User: What chemical problem does this site on YfiO, an outer membrane protein assembly subunit from Enterobacterales, pose for a nanobody?

Target: MPQSVLFFLKNRLAKYELSVAKFYTKRGAYVAVINRVEQMMRDYPDTEATREALVYMENAYKKLGLTQEADKVASLIAANPA

Starting nanobody: QVQLVESGGGLVQPGGSLRLSCAASRSISDHFEMGWYRQAPGKERESVASHYGGIFILYADSVKGRFTISRDNAKNTVYLQMNSLKPEDTAVYYCTTQKRGSPERSWGQGTQVTVSS

Structure prediction before any mutation:
């Protein structure tokens, strides 16, 4: 498979996963948000959608009261700007 | 449930190097965050390095450029290569992981690193 087609498919799949993370955020299912974003970081690491998803992950940790984990994600966001 | 066992600590002179290893009792596939924390006497435990998979790696500012985290999922092992060690790196180093679907962390028992002339 050509690399350009693989890149396009990965970006499309990552955008879909981002929409799922957004859905879970609206429902208050914060552990599910973290799980989805962790999967995106593994499967689609170098995509715009995954970088945006880190914002949702940080919010999810905050909502769960996991401040140290949220601060680490905030640092990770700063290290990987859009 | 993952059990974590650290090794590779010891006494080293300033400027020296150590490689810490952390063996996991079961698969630590890419969906687990793996990391190293350290705690010096009288101080709070602090994050040293975190590996979230792929390109997502975070280091404490105090160790950037000197420490390198890596993971080998086939061996269920995470490593911390520590170069240019300083006396302020003296601490107990803990391996940690956060499994998928849980905010709960697993911790190793720790390994002592002492940097002294």

Expert: The mostly helical site mixes hydrophobic residues (Met41, Leu76) with acids (Glu38, Glu69) and bases (Arg42, Lys72), so a binder must cover greasy surface while accommodating both charges. All structures and outcomes here are a model's predictions, plausible but untested. Numbering is sequential along each chain, not an antibody scheme.

User: What happens with nanobody leucine 58 to aspartate and arginine 100 to glutamate?

Expert: Predicted affinity is lower, so the starting design remains the reference, our running best. In CDR2, Leu58 lay against target Lys72, Ser75 and Leu76, while CDR3's Arg100 sat near the similarly charged target Arg42. The variant cannot be placed reliably, so its contacts are unknown.

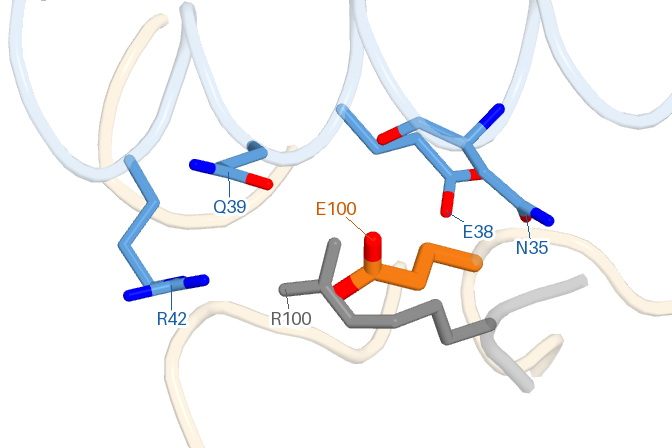
Arginine 100 to glutamate is overlaid on the earlier pose near target Glu38 and Arg42, with the old side chain gray, the new orange and target residues blue. Only one of the repeated predictions is pictured each time, with dashes for its possible hydrogen bonds; some don't hold up in repeat predictions, and the text doesn't count them.

User: And isoleucine 55 to phenylalanine with arginine 105 to lysine?

Expert: This variant scores below the reference. Ile55 in CDR2 touched target Pro45, and Arg105 in CDR3 formed a salt bridge with target Glu69. With no trustworthy pose, the cause stays open.

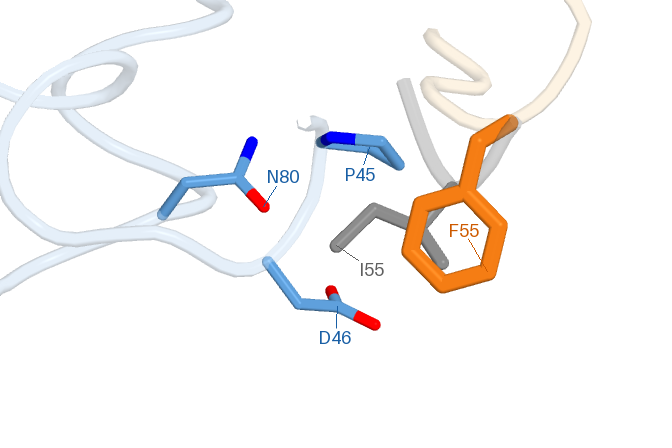
Isoleucine 55 to phenylalanine is shown with target Pro45, Asp46 and Asn80.

User: What about glutamine 98 to arginine and arginine 100 to tyrosine, both in CDR3?

Expert: Predicted affinity is much higher, and this becomes the reference. Gln98 only grazed the target, whereas Arg98 forms a salt bridge with target Glu38. Tyr100 rests on target Glu38 and Arg42, plausibly replacing repulsion with packing. The binder's Gly101 backbone gains a hydrogen bond to that glutamate, although Pro103 leaves target Leu66. Neither replacement can be credited alone.

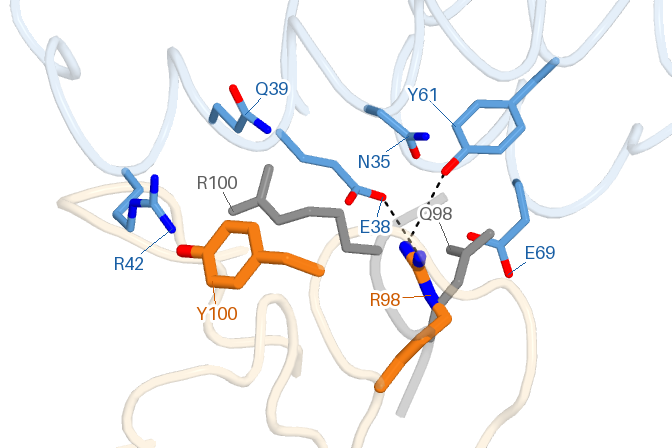
Glutamine 98 to arginine and arginine 100 to tyrosine appear with target Glu38 and Arg42.

User: Tyrosine 52 to glutamate and tyrosine 100 to glutamate?

Expert: The pair is predicted to be strongly deleterious. CDR2's Tyr52 covered target Met41 and Leu76, a hydrophobic surface probably unsuited to a carboxylate, and the Tyr100 ring goes too. The new binding geometry is uncertain.

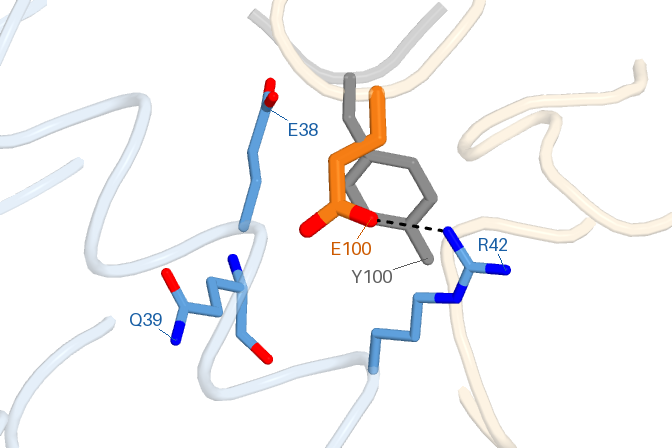
Tyrosine 100 to glutamate is shown with target Glu38, Gln39 and Arg42.

User: Tyrosine 52 to phenylalanine and isoleucine 55 to arginine?

Expert: This variant is predicted to bind better, and both replacements are kept. Phe52 covers target Met41 and Leu76 without needing a hydroxyl. Ile55 was only brushing target Pro45, while Arg55 reaches target Asp46 in a salt bridge, which may explain the gain.

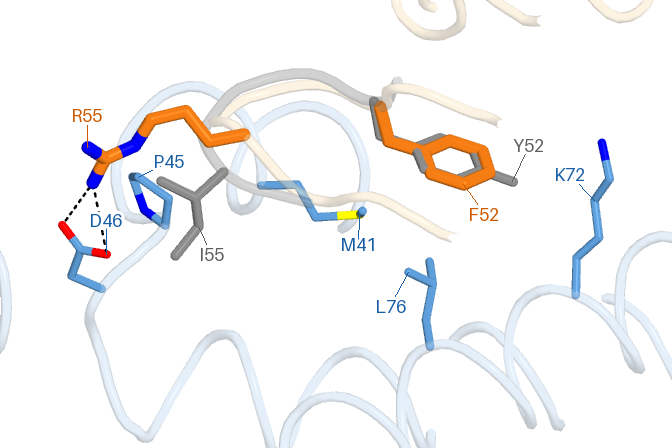
Tyrosine 52 to phenylalanine and isoleucine 55 to arginine appear with target Met41, Asp46 and Leu76.

User: How about phenylalanine 56 to tyrosine and leucine 58 to valine, in CDR2?

Expert: It scores above the reference and takes its place. Tyr56 trades target Thr50 for Leu76 and hydrogen-bonds to the backbone of target Pro45. The smaller Val58 touches target Ser75 and Leu76, where leucine had been touching Lys72 and Ser75. Either replacement could be responsible.

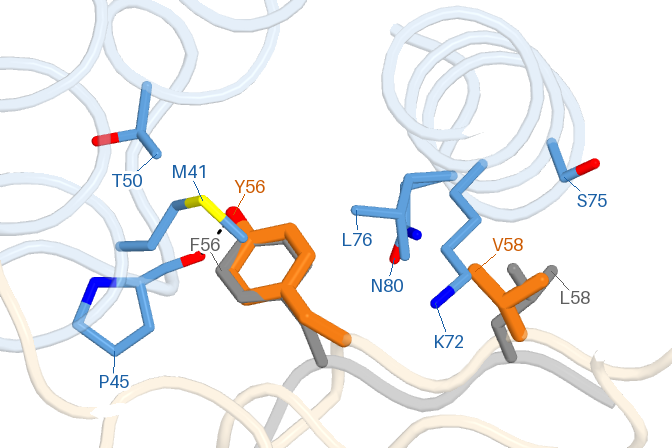
Phenylalanine 56 to tyrosine and leucine 58 to valine appear with target Pro45, Ser75 and Leu76.

User: Valine 58 to leucine with arginine 98 to tryptophan?

Expert: Predicted affinity is lower. Leu58 touches the same residues as valine. Trp98 lies against target Tyr61 and Glu69 but gives up the bridge to target Glu38, suggesting that bulk substitutes poorly for that charge pair.

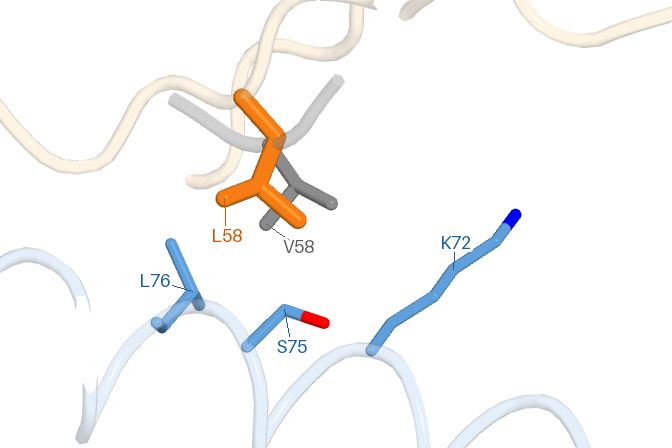
Valine 58 to leucine is shown with target Lys72, Ser75 and Leu76.

User: Glycine 53 to alanine and arginine 105 to threonine?

Expert: Together they are predicted to be deleterious. Ala53 in CDR2 adds contact with target Met41 and Arg42, but Thr105 loses the bridge to target Glu69, and Arg55 parts from target Asp46. Those losses probably outweigh the added packing.

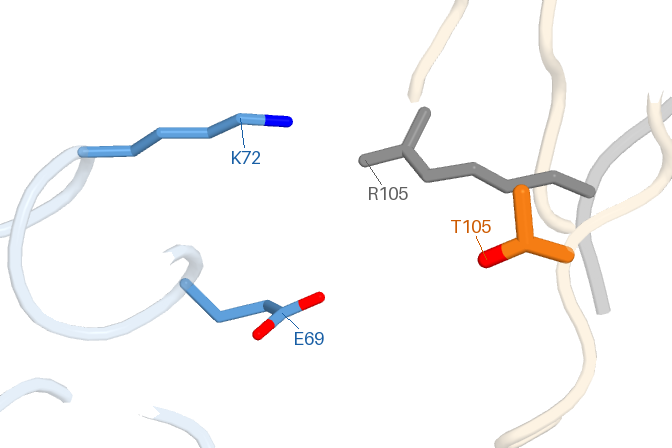
Arginine 105 to threonine is shown with target Glu69 and Lys72.

User: What of arginine 55 to glycine and tyrosine 100 to arginine?

Expert: The variant scores far below the reference. Gly55 has no side chain to pair with target Asp46. Arg100 still touches target Glu38, but brings positive charge back beside target Arg42, so both replacements plausibly worsen the electrostatics.

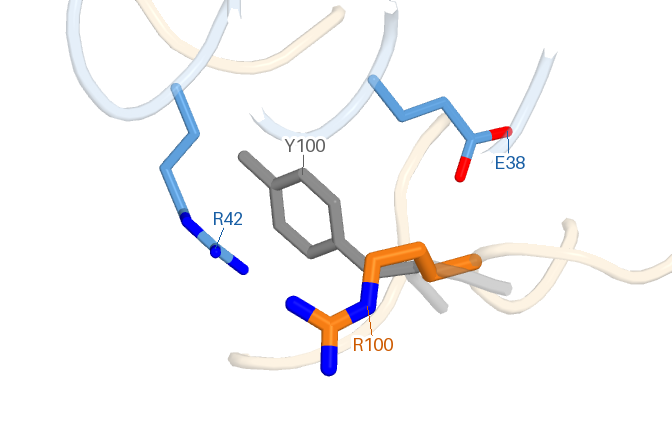
Tyrosine 100 to arginine is shown with target Glu38 and Arg42.

User: Tyrosine 56 to phenylalanine with arginine 98 to glycine?

Expert: This is predicted to bind much worse. Phe56 keeps the ring's packing but drops the hydrogen bond to target Pro45. Gly98 cannot bridge to target Glu38, and Arg105 also loses target Glu69. The missing salt bridges seem the likelier cause.

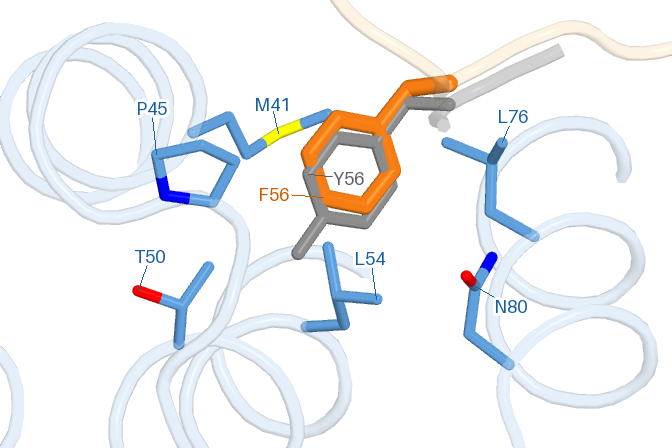
Tyrosine 56 to phenylalanine is shown with target Met41, Pro45 and Leu76.

User: Tyrosine 56 to leucine and glycine 101 to tyrosine?

Expert: Predicted affinity is far lower. Leu56 retains only target Met41 and Pro45. In CDR3, Tyr101 adds packing around target Asn35 and Gln39 and a hydrogen bond to target Arg42, but the nanobody shifts and Arg55 loses its salt bridge. Bulk at 101 may disturb the overall fit.

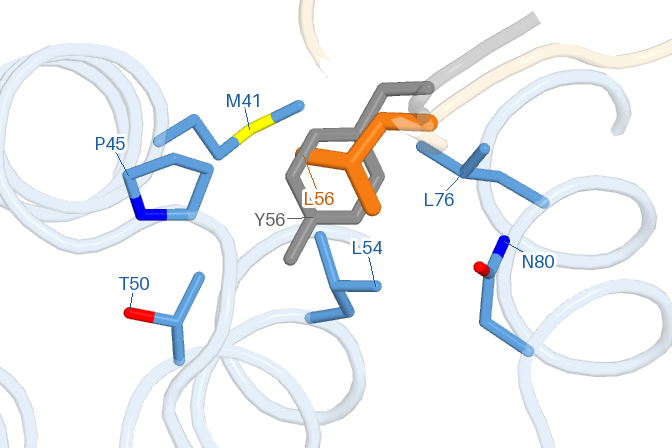
Tyrosine 56 to leucine is shown with target Met41, Pro45 and Leu76.

User: And valine 58 to tyrosine with tyrosine 100 to aspartate?

Expert: It scores below the reference. Tyr58 touches target Lys72 in place of Leu76, and Asp100 exchanges ring packing for a salt bridge with target Arg42. An exposed charge pair may not repay the lost surface coverage.

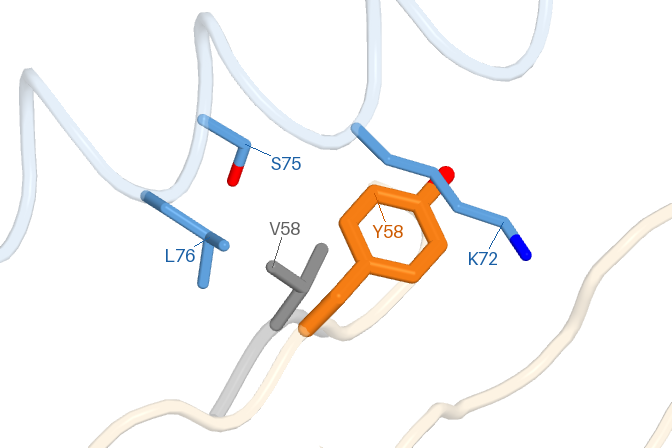
Valine 58 to tyrosine is shown with target Lys72, Ser75 and Leu76.

User: Isoleucine 57 to tyrosine and arginine 105 to serine?

Expert: The variant is predicted to bind worse. Either side chain at CDR2 position 57 merely skims target Leu76. Ser105 makes no lasting contact, suggesting that arginine's bridge to target Glu69 is worth its proximity to the positive target Lys72.

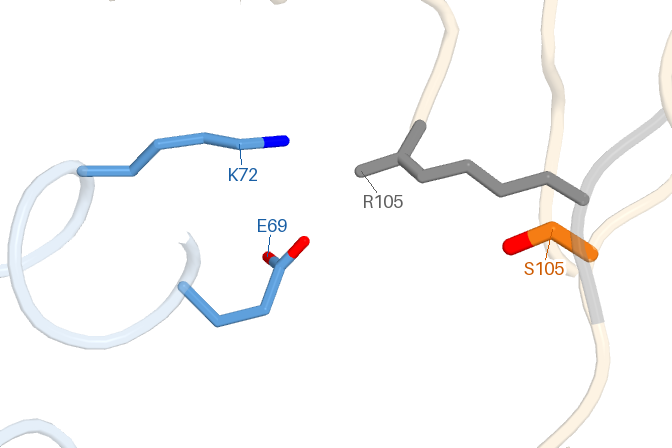
Arginine 105 to serine is shown with target Glu69 and Lys72.

User: Phenylalanine 32 to histidine, in CDR1, with tyrosine 100 to glutamate?

Expert: The predicted effect is deleterious. His32 meets target Glu38 and Met41 as phenylalanine did, though with a more polar ring. Glu100 pairs with target Arg42 but, like aspartate, sacrifices tyrosine's packing.

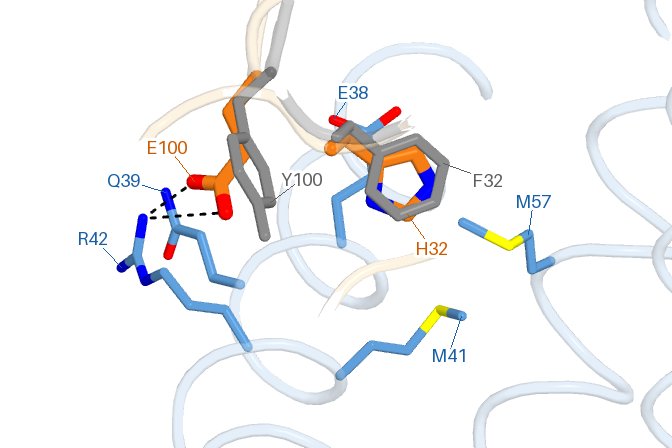
Phenylalanine 32 to histidine and tyrosine 100 to glutamate appear with target Glu38, Met41 and Arg42.

User: Phenylalanine 32 to tyrosine and valine 58 to isoleucine?

Expert: Predicted affinity is lower. Tyr32 keeps the same partners, and Ile58 adds contact with target Lys72, which loses its hydrogen bond from binder Ser50. Crowding is possible, but the contacts offer no clear explanation.

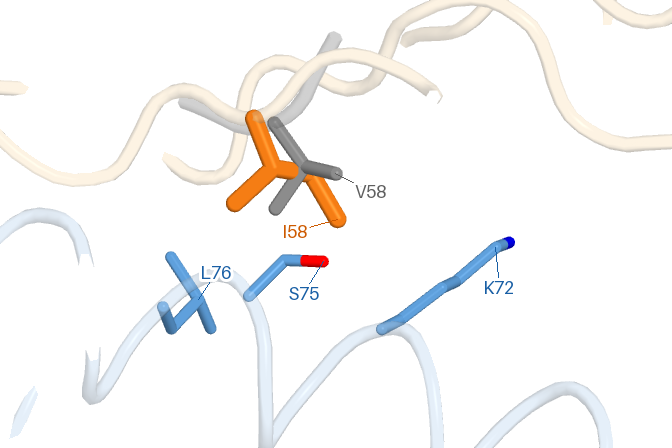
Valine 58 to isoleucine is shown with target Lys72, Ser75 and Leu76.

User: How about tyrosine 100 to leucine and glycine 101 to glutamate?

Expert: This scores far below the reference. Leu100 keeps target Glu38 but loses Arg42. Glu101 bridges to that arginine, yet binder Phe32 comes away from target Glu38 and Met41. Again, a side chain at 101 may gain local contacts at the expense of others.

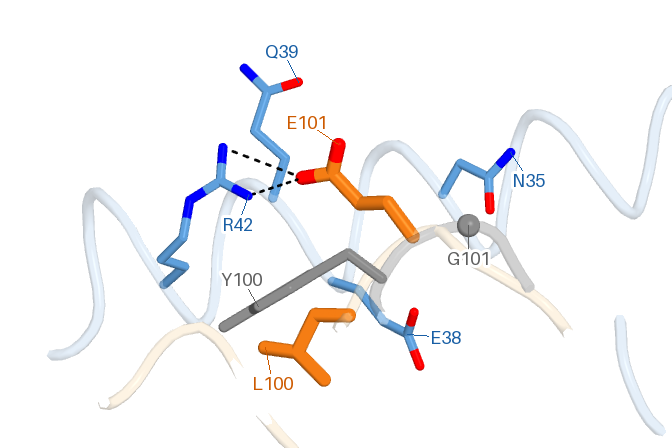
Tyrosine 100 to leucine and glycine 101 to glutamate appear with target Asn35, Glu38 and Arg42.

User: Tyrosine 56 to phenylalanine with proline 103 to leucine?

Expert: The pair is predicted to be beneficial and is carried forward. Pro103 in CDR3 had no stable contact, whereas Leu103 reaches the hydrophobic target Leu66. Phe56 loses its hydrogen bond and target Asn80, while binder Ser50, Phe52 and Val58 settle against target Lys72. Phenylalanine thus looks acceptable at 56, which points to Gly98 in the earlier pairing.

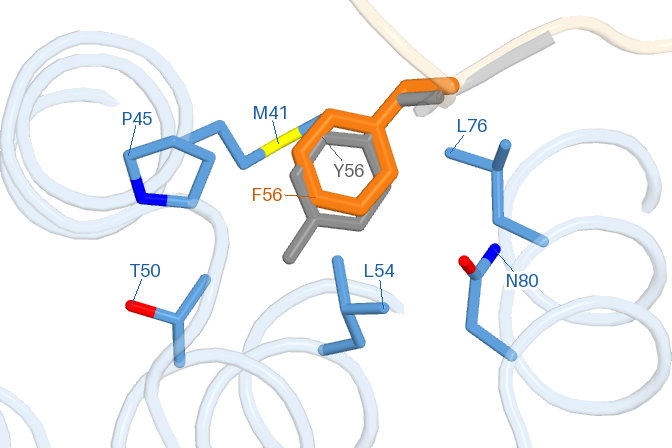
Tyrosine 56 to phenylalanine is shown with target Met41, Pro45, Leu76 and Asn80.

User: Which design is best overall?

Expert: That last variant, which has a confidently modelled interface and far higher predicted affinity than the start.

Final nanobody: QVQLVESGGGLVQPGGSLRLSCAASRSISDHFEMGWYRQAPGKERESVASHFGGRFIVYADSVKGRFTISRDNAKNTVYLQMNSLKPEDTAVYYCTTRKYGSLERSWGQGTQVTVSS

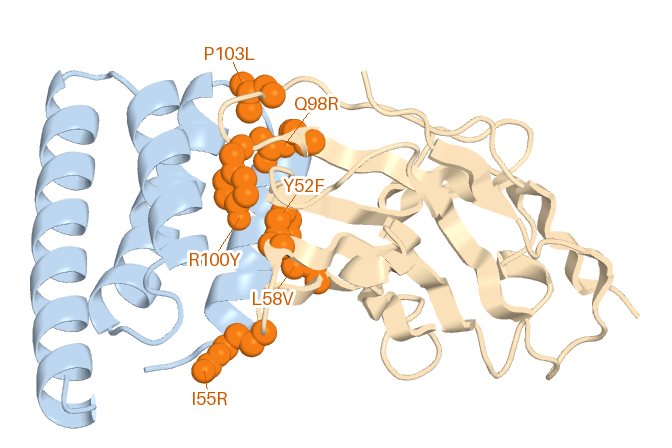
The whole complex shows the target pale blue, the binder pale orange and side chains that differ from the start as orange spheres.

User: So what does this target want from a binder?

Expert: The predictions favor hydrophobic packing flanked by salt bridges. Aromatic rings at binder positions 52 and 56 cover target Met41 and Leu76, supported by Phe32 and a compact Val58, while Leu103 meets target Leu66. Arginines at 55, 98 and 105 pair with target Asp46, Glu38 and Glu69, respectively, and Tyr100 lies across target Glu38 and Arg42. Binder Glu33, Tyr37 and Ser50, never varied, give target Lys72 polar partners.

The predictions disfavor removing those arginines, placing either charge at 100, putting acids at 52 or 58, and enlarging Val58 or Gly101. Because replacements came in pairs, each preference remains an inference.